# Fitting a nanobody to Immunity protein 7

The surface this nanobody covers on Immunity protein 7, from Cyanophyceae, is built mainly from two neighbouring helices and the edge of a strand. It mixes charged side chains with hydrophobic ones. All structures and binding effects here come from computer modelling, with nothing measured.

Target sequence: MYEYHGWITLRMTPGEIDNEEALLWEVHQTIKNVLSSFNHRNRISDLKIMNGQYFLWIAGSANHASSEAKDLFDLLELISSKTPGSYGLVYILDDEAPESLSNKFQVVRIARGQVEKFQDNLLSPCIPVIEDP

Starting nanobody: QVQLQESGGGLVQPGGSLRLSCSASGSLARFSSMGWYRQALGKQRELVANILSFGGTDYIDSVKGRFTISRDNAKNMVYLQMNSLKPEDTAVYFCNAKDIDYRVGNKEYDYWGQGTQVTVSS

Modelled complex:
Amino acid sequence: MYEYHGWITLRMTPGEIDNEEALLWEVHQTIKNVLSSFNHRNRISDLKIMNGQYFLWIAGSANHASSEAKDLFDLLELISSKTPGSYGLVYILDDEAPESLSNKFQVVRIARGQVEKFQDNLLSPCIPVIEDP
Amino acid sequence: QVQLQESGGGLVQPGGSLRLSCSASGSLARFSSMGWYRQALGKQRELVANILSFGGTDYIDSVKGRFTISRDNAKNMVYLQMNSLKPEDTAVYFCNAKDIDYRVGNKEYDYWGQGTQVTVSS
């Protein structure tokens, strides 16, 4: 199982620029079009302007990481390159990952034009429902 | 070794059409993106169209509605259908393929073809 969910705030640059809104409006049209190709019945992506900010929401589920992981990271790399000021997190559960990783969220951080992977050492995606006697 | 080979360039009248093709040999991996750049005489190379692994496309404004990029991932082929051609589309067109190894360090591999000439002239 390969599942992910995340959010990203879109920004053109990490700092302030005079024409940020105009540039972001143009670029977000490209991203929105790319998202329409990314979406299918097992993926959700949506880009909304909320409270004057551009929010991107993504989630997906697949049986295996394989092409799903590649498509996810190719999208995130595009966002990082087109809007280098963007920041956000994507949480990934991969139950076929090596044992040291399979019981932990993999966390992807988008920031300052970079897509970087981490582990969440505090929160586990494995929520116990029933314990063995 | 990945090698890219373009075909389909040539001389065409304004308003005409051409279809460029690019094949990638030496790799079975699905590229993160494949696309087309062009370079007119005395100008810098510019992106024309790009297509991602999942089919998302990106075009420069001057070709939107006239050019269509598509890919065949099973064959590592990318195509550019160019309609309603104008003299300003005259350039050498280069195929590009990019792959990103996102496992460790996010290494980027970037491959280029030799180019094919497109000339739009009366």
């Amino acid at each position: 199982m390969y599942e992910y969910h995340g959010w990203i705030t879109l920004r053109m640059t990490p700092g302030e620029i005079d024409n940020e809104e105009a540039l972001l409006w143009e670029v977000h049209q490209t991203i929105k079009n790319v998202l329409s190709s990314f979406n299918h019945r097992n993926r959700i992506s949506d880009l909304k302007i909320m409270n004057g900010q551009y929010f991107l929401w993504i989630a997906g589920s697949a049986n295996h990481a394989s092409s799903e992981a590649k498509d996810l990271f190719d999208l995130l790399e595009l966002i990082s390159s087109k809007t280098p000021g963007s920041y956000g997190l994507v949480y990934i559960l991969d139950d076929e990952a090596p044992e040291s990783l399979s019981n932990k969220f993999q966390v992807v951080r988008i920031a300052r034009g970079q897509v970087e992977k981490f582990q969440d050492n505090l929160l586990s995606p494995c929520i116990p429902v029933i314990e063995d006697p | 070794q990945v090698q890219l080979q373009e075909s389909g360039g040539g001389l065409v009248q304004p308003g005409g059409s051409l279809r460029l093709s690019c094949s990638a040999s030496g790799s079975l991996a699905r590229f993160s993106s494949m696309g087309w750049y062009r370079q007119a005489l005395g100008k810098q190379r510019e992106l024309v169209a790009n297509i991602l692994s999942f089919g998302g496309t990106d075009y420069i404004d001057s070709v939107k509605g006239r050019f269509t990029i598509s890919r065949d991932n099973a064959k590592n082929m990318v195509y550019l259908q160019m309609n309603s051609l104008k003299p300003e589309d005259t350039a050498v067109y280069f195929c590009n393929a990019k792959d990103i190894d996102y496992r460790v360090g996010n290494k980027e591999y970037d491959y280029w073809g030799q180019g094919t000439q497109v000339t739009v002239s009366s």

Numbering runs sequentially along each chain rather than following an antibody scheme. Each variant is made from, and compared with, the best design so far, called the incumbent. Substitutions are always in the binder, whose three recognition loops are CDR1, CDR2 and CDR3.

## The helical face and the adjoining strand

In CDR1, S32 hydrogen-bonds to target K70 and D74. In CDR2, D58 forms a salt bridge with target K82. In CDR3, Y102 lies against target A69, K70 and F73. Would you expect S32->H, D58->S and Y102->A together to destabilise the complex?

Yes, severely, by prediction: the model cannot place this variant reliably. Losing both a charge pair and an aromatic ring is plausibly costly, though the three effects cannot be separated.

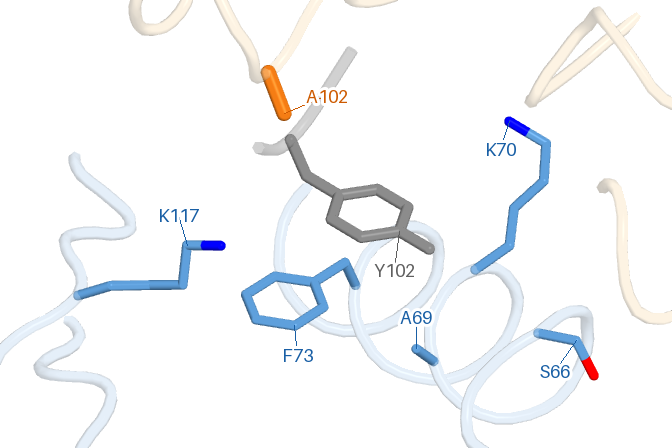
Y102->A, laid onto the earlier pose near target A69, K70 and F73, with the old side chain gray, the new one orange and target residues blue. Here and below, any dashes link polar atoms that lie close in one sampled model; the text counts only contacts that most of the models share.

Would you expect Y102->W, at that same ring position, to loosen the binder's hold when paired with E108->K? CDR3's E108 has no steady partner.

No, the predicted hold tightens, and this becomes the incumbent. W102 keeps the tyrosine's packing partners and also reaches target A65 and S66, while K108 forms a salt bridge with target E77. A broader ring and a complementary charge may both contribute.

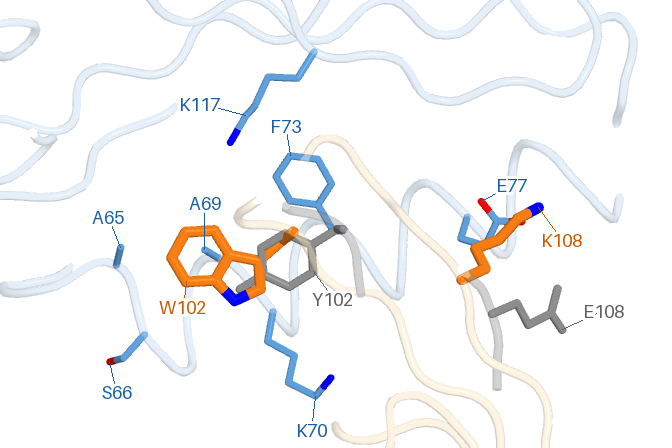
Y102->W and E108->K with target A65, S66, F73 and E77.

CDR3's I100 rests against target F73 and E77. What does I100->L do to the interaction?

Nothing notable is predicted, and the incumbent stays. Leucine keeps the F73 contact but loses E77, suggesting that this position tolerates some change in hydrophobic shape.

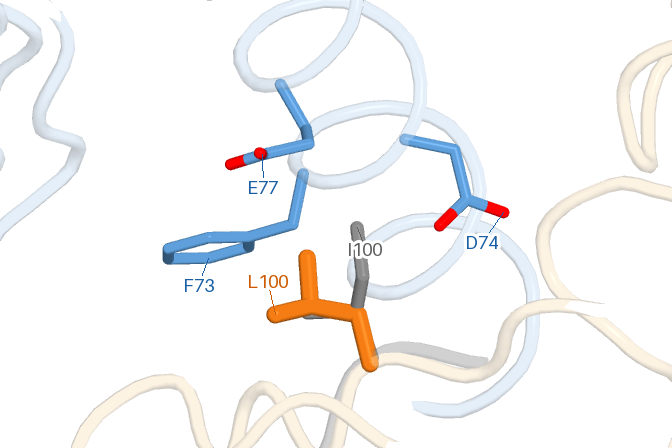
I100->L beside target F73, D74 and E77.

CDR2's F54 sits between the helices, among target V34, S37, F38, D71 and L75, while G55 just grazes S37. Do F54->Q and G55->S reduce affinity?

Yes, predicted affinity falls sharply, with no dependable pose. A polar amide probably fills this largely hydrophobic pocket poorly, and losing glycine may also constrain the loop.

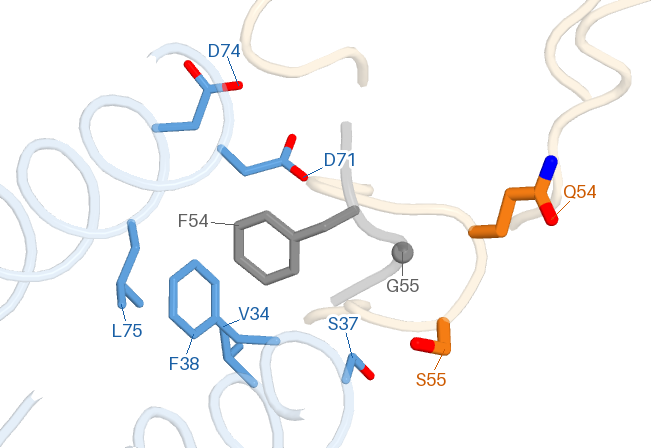
F54->Q and G55->S, laid onto the earlier pose near target V34, F38 and L75.

CDR3's N106 touches target V115 and hydrogen-bonds to its backbone. After N106->L, does the binder attach better?

Yes, it is modelled to attach better and becomes the incumbent. L106 nestles against target F73, V115, E116 and K117. Binder G105 gains a backbone hydrogen bond to target K117, and binder K108 now bonds to the V115 backbone. Leucine likely covers the nonpolar patch between helix and strand, while its neighbours supply the polar bonds.

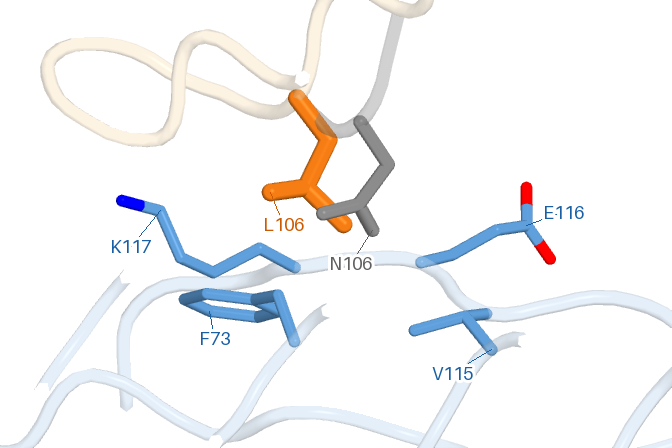
N106->L among target F73, V115, E116 and K117.

## Around target K70 and D74

In the incumbent's CDR1, A29 and F31 only brush target K70, and S32 leans on target D74. Assume A29->D, F31->W and S32->N are introduced. Is binding predicted to drop?

No, it is predicted to rise, and all three are carried forward. N32 still touches D74 and hydrogen-bonds to both the side chain and backbone of K70, while binder S33 gains a backbone bond to D74. The longer amide is the visible candidate. D29 and W31 have no steady target contact but could help by shaping the loop.

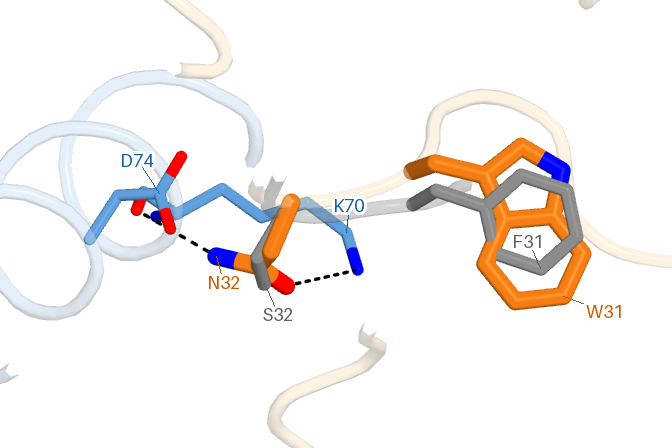
S32->N and F31->W near target K70 and D74.

CDR2's L52 lies against target D74 and L78, and L106 covers target F73, V115 and E116. Would you expect L52->I with L106->K to destabilise the complex?

Yes, the modelled complex is far less stable. I52 retains only L78. K106 pairs with target E77 and bonds to the V115 backbone but gives up leucine's packing. Binder N32 loses its bonds to target K70, and R30 its salt bridge to target D71. The new charge pair apparently cannot offset these losses.

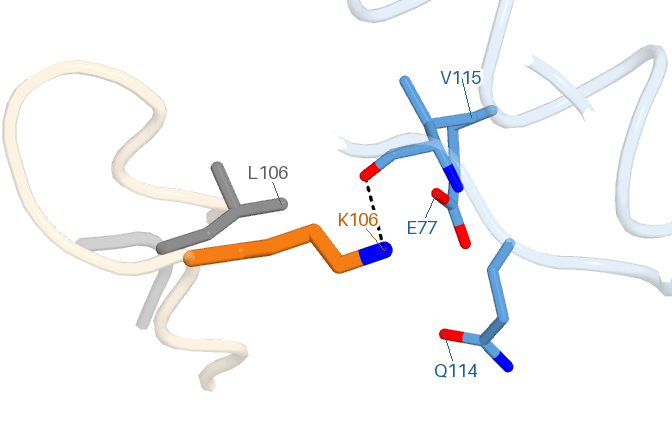
L106->K near target E77 and V115, with the old binder laid onto the new pose.

N32 bonds to target K70, W102 spans target A65, S66, A69 and F73, and L106 adjoins F73 and V115. Would you expect the reversions N32->S, W102->Y and L106->N to loosen the hold?

Yes, the predicted hold loosens. S32 lacks the K70 bonds, Y102 misses A65, and N106 leaves F73 and V115. New hydrogen bonds to the backbones of target S66 and K117 seem insufficient compensation.

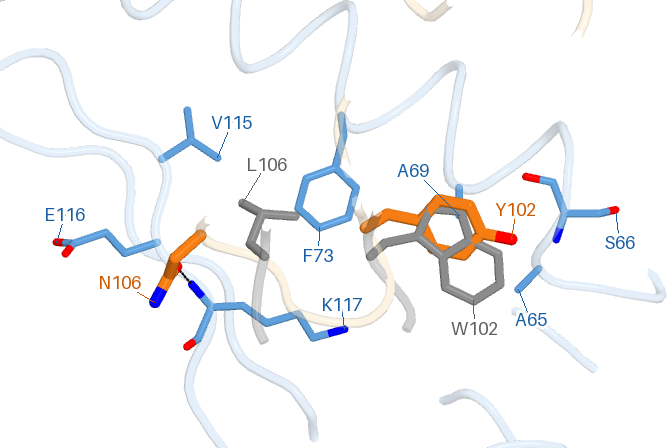
W102->Y and L106->N with target A65, S66, F73 and V115.

## The groove between the helices and its flanks

F54 fills the pocket by target F38 and L75, and I100 touches target F73 and E77. What do F54->I and I100->L do to the interaction?

They loosen it greatly in the model. I54 reaches only target V34, and L100 only F73. Since I100->L alone was neutral on an earlier incumbent, position 54 is the likelier cause. Hydrophobicity without the ring's reach appears inadequate.

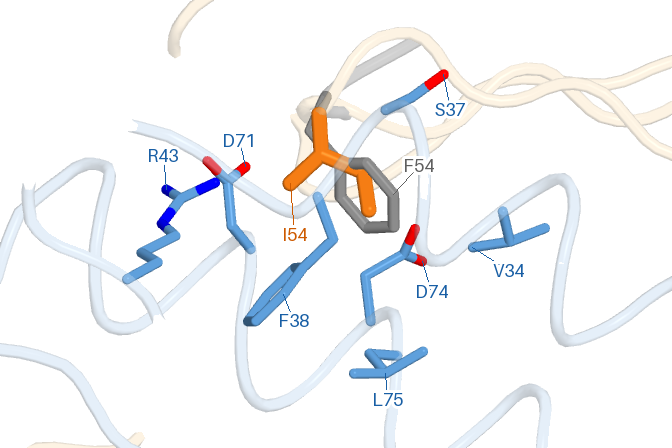
F54->I beside target V34, F38 and L75.

W102 extends to target A65, and K108 pairs with target E77. Do W102->Y and K108->E reduce affinity?

Yes, computed affinity decreases. Y102 bonds to the target S66 backbone but covers less of the helix, and E108 puts a negative charge close to E77. Reduced packing and repulsion are both plausible causes.

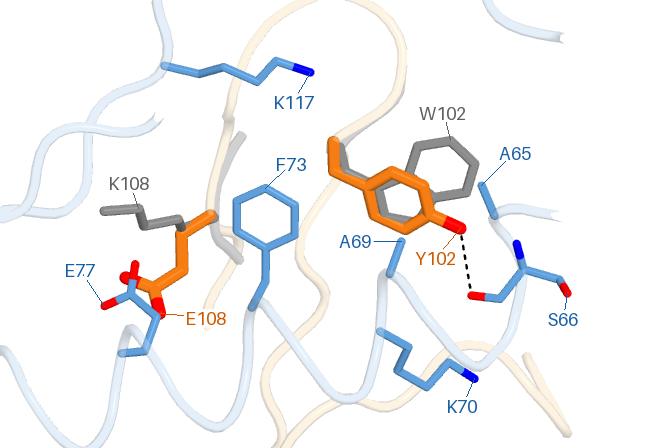
W102->Y and K108->E with target A65, S66, F73 and E77.

CDR1's S33 bonds through its backbone to target D74, F54 occupies the pocket, and I100 meets target F73 and E77. After S33->I, F54->M and I100->V, does the binder attach better?

No, predicted attachment is much poorer, and the pose is uncertain. Flexible methionine may be a poor stand-in for a flat ring, but either of the other substitutions could share the blame.

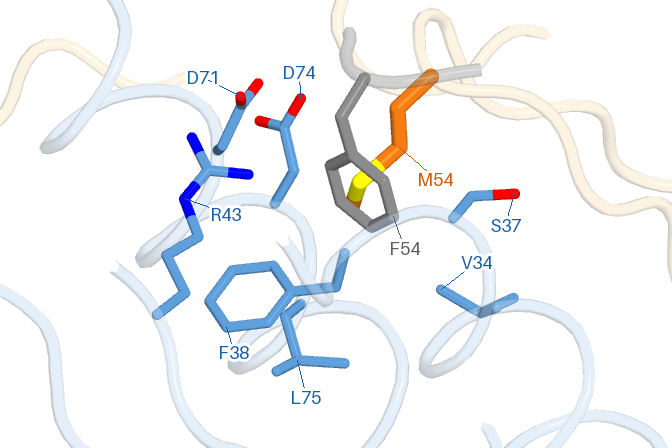
F54->M near target V34, F38 and L75.

L52 contacts target D74 and L78. Assume L52->K is introduced alone. Is binding predicted to drop?

Yes, steeply, and the model finds no trustworthy placement. Although acidic D74 is nearby, lysine probably brings its charge into a snug, partly hydrophobic site that suits leucine.

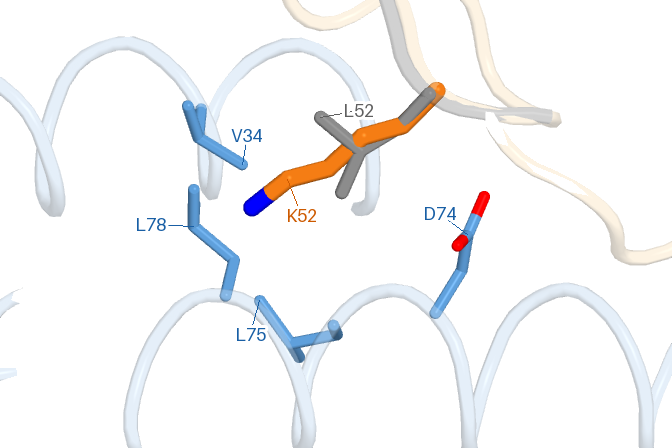
L52->K, laid onto the earlier pose near target D74, L75 and L78.

## Charged and polar contacts along the helices

D58 touches target T30 and pairs with K82, CDR3's D99 pairs with target K70, and W102 covers the helix from target A65 to F73. Would you expect D58->E, D99->E and W102->Y to destabilise the complex?

Yes, it is likely destabilised. E58 keeps its salt bridge and meets target L78, but E99 has no steady partner and Y102 again covers less. Preserving a charge need not preserve its pairing, since side-chain length also matters.

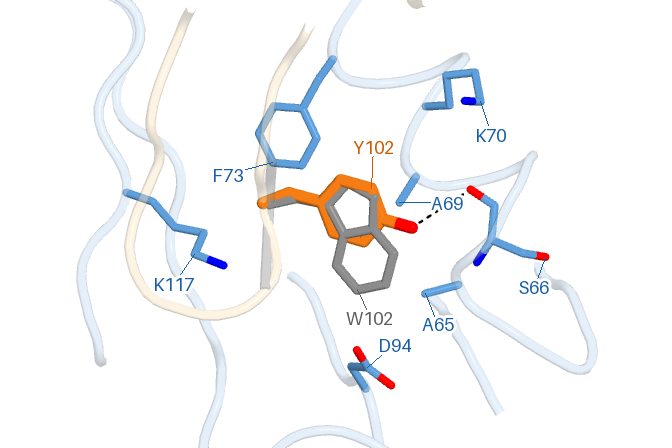
W102->Y beside target A65, S66, A69 and F73.

In CDR2, S53 hydrogen-bonds to target D71 and D74, while G56 and T57 skim target S37 and V34, respectively. Would you expect S53->H, G56->H and T57->M to loosen the hold?

Yes, the modelled hold loosens. H53 keeps the D71 bond and touches target S67 and K70 but loses the side-chain bond to D74. H56 meets V34, and M57 finds no lasting partner. Several CDR1 bonds vanish, perhaps because the added bulk shifts the binder.

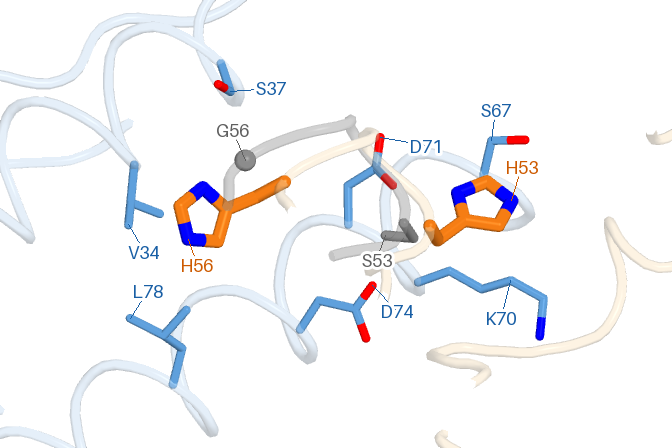
S53->H and G56->H near target V34, K70, D71 and D74.

## The loop tips and their neighbours

F54 reaches target F38 and L75, whereas G56 only skirts target S37. What do F54->V and G56->F do to the interaction?

The predicted interaction becomes far looser. F56 gains contacts with target T30, V34, L78 and K82, but V54 touches only V34, and CDR1 loses bonds to target K70 and D71. A ring placed nearby apparently cannot replace one in the pocket.

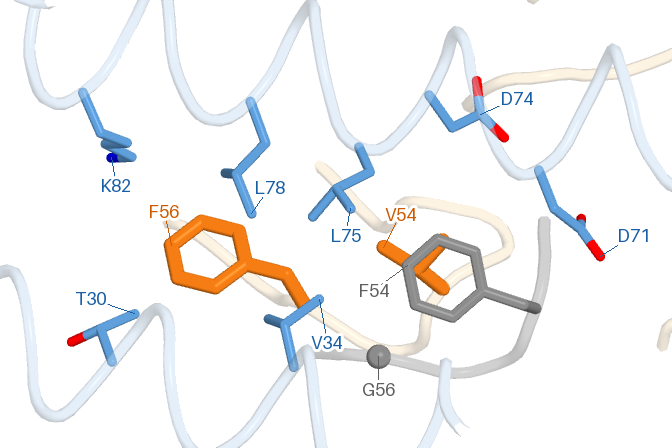
F54->V and G56->F with target T30, V34, L75 and L78.

CDR3's G105 makes a backbone hydrogen bond to target K117. Does G105->L reduce affinity?

No, computed affinity holds steady, and the incumbent stays. L105 hardly meets K117, but binder V104 takes over the backbone bond, which may explain the tolerance.

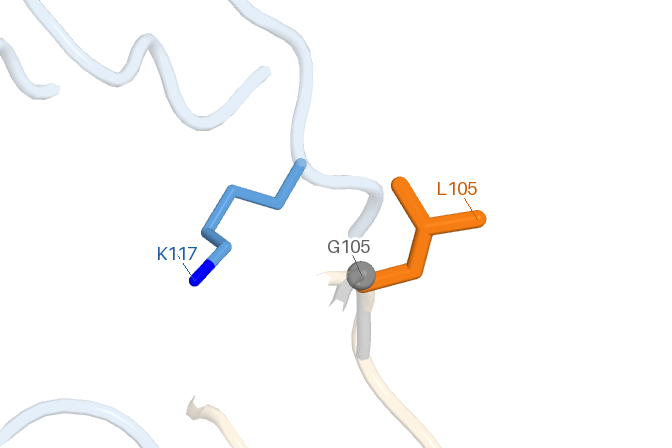
G105->L next to target K117.

S33 bonds through its backbone to target D74, and G56 lies at the edge of target S37. After S33->Y and G56->T, does the binder attach better?

No, it is predicted to attach much less well. Y33 makes only slight contact with D74, and T56 meets target V34. Binder R30 loses its bonds to target K70 and D71, suggesting that the larger side chains displace CDR1.

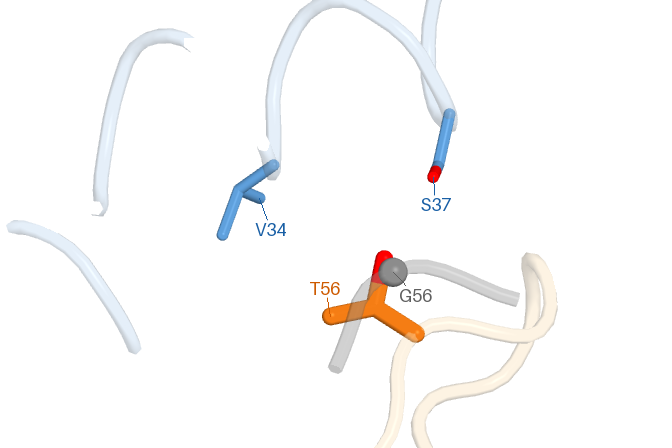
G56->T beside target V34 and S37.

CDR1's R30 bonds to target K70 and pairs with D71, G56 grazes target S37, and L106 covers target F73, V115 and E116. Assume R30->G, G56->Q and L106->K are introduced. Is binding predicted to drop?

Yes, by a wide margin. Q56 touches target V34 and hydrogen-bonds to S37, but G30 has no steady contact and K106 scarcely reaches the strand. Losses at both ends of the interface probably outweigh the gain.

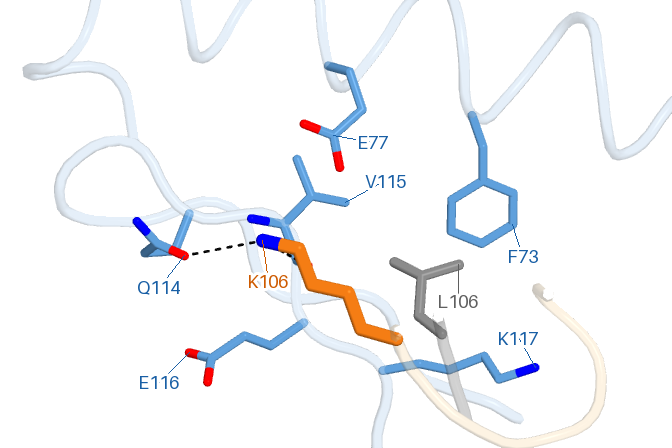
L106->K near target F73, V115 and E116.

## What this surface favors

The best design carries A29->D, F31->W, S32->N, Y102->W, N106->L and E108->K. It is predicted to bind far better than the starting nanobody, with a confidently modelled interface.

Its sequence: QVQLQESGGGLVQPGGSLRLSCSASGSLDRWNSMGWYRQALGKQRELVANILSFGGTDYIDSVKGRFTISRDNAKNMVYLQMNSLKPEDTAVYFCNAKDIDWRVGLKKYDYWGQGTQVTVSS

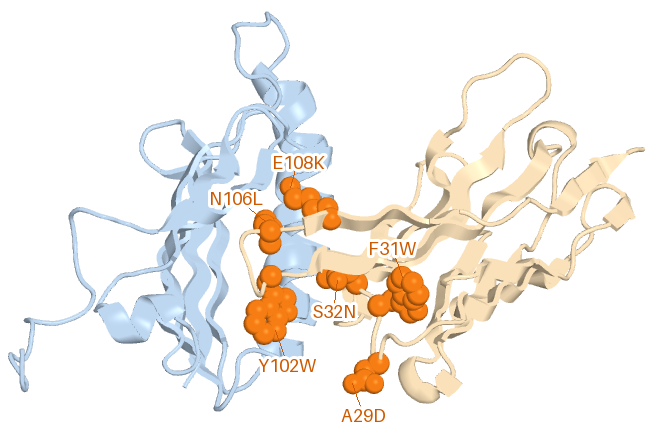
The whole final complex, with the target pale blue, the binder pale orange and side chains that differ from the start as orange spheres.

The predictions favor a hydrophobic core: phenylalanine at binder position 54 in the pocket by target F38 and L75, leucine at 52 against L78, and tryptophan at 102 and leucine at 106 around F73. The two leucines have support from single substitutions, while the aromatic preferences rest on combined ones. Position 100 accepts isoleucine or leucine, and 105 glycine or leucine.

Around this core, the models favor binder R30 opposite target D71, D58 opposite K82, D99 opposite K70 and K108 opposite E77. Compact polar residues at 32, 33 and 53 suit the hydrogen-bond network around target K70, D71 and D74.

The predictions argue against lysine at 52 or 106, a negative charge at 108 and a nonaromatic residue at 54. Added bulk at 33, 53 or 56 also looks unfavorable, although it appears only alongside other substitutions.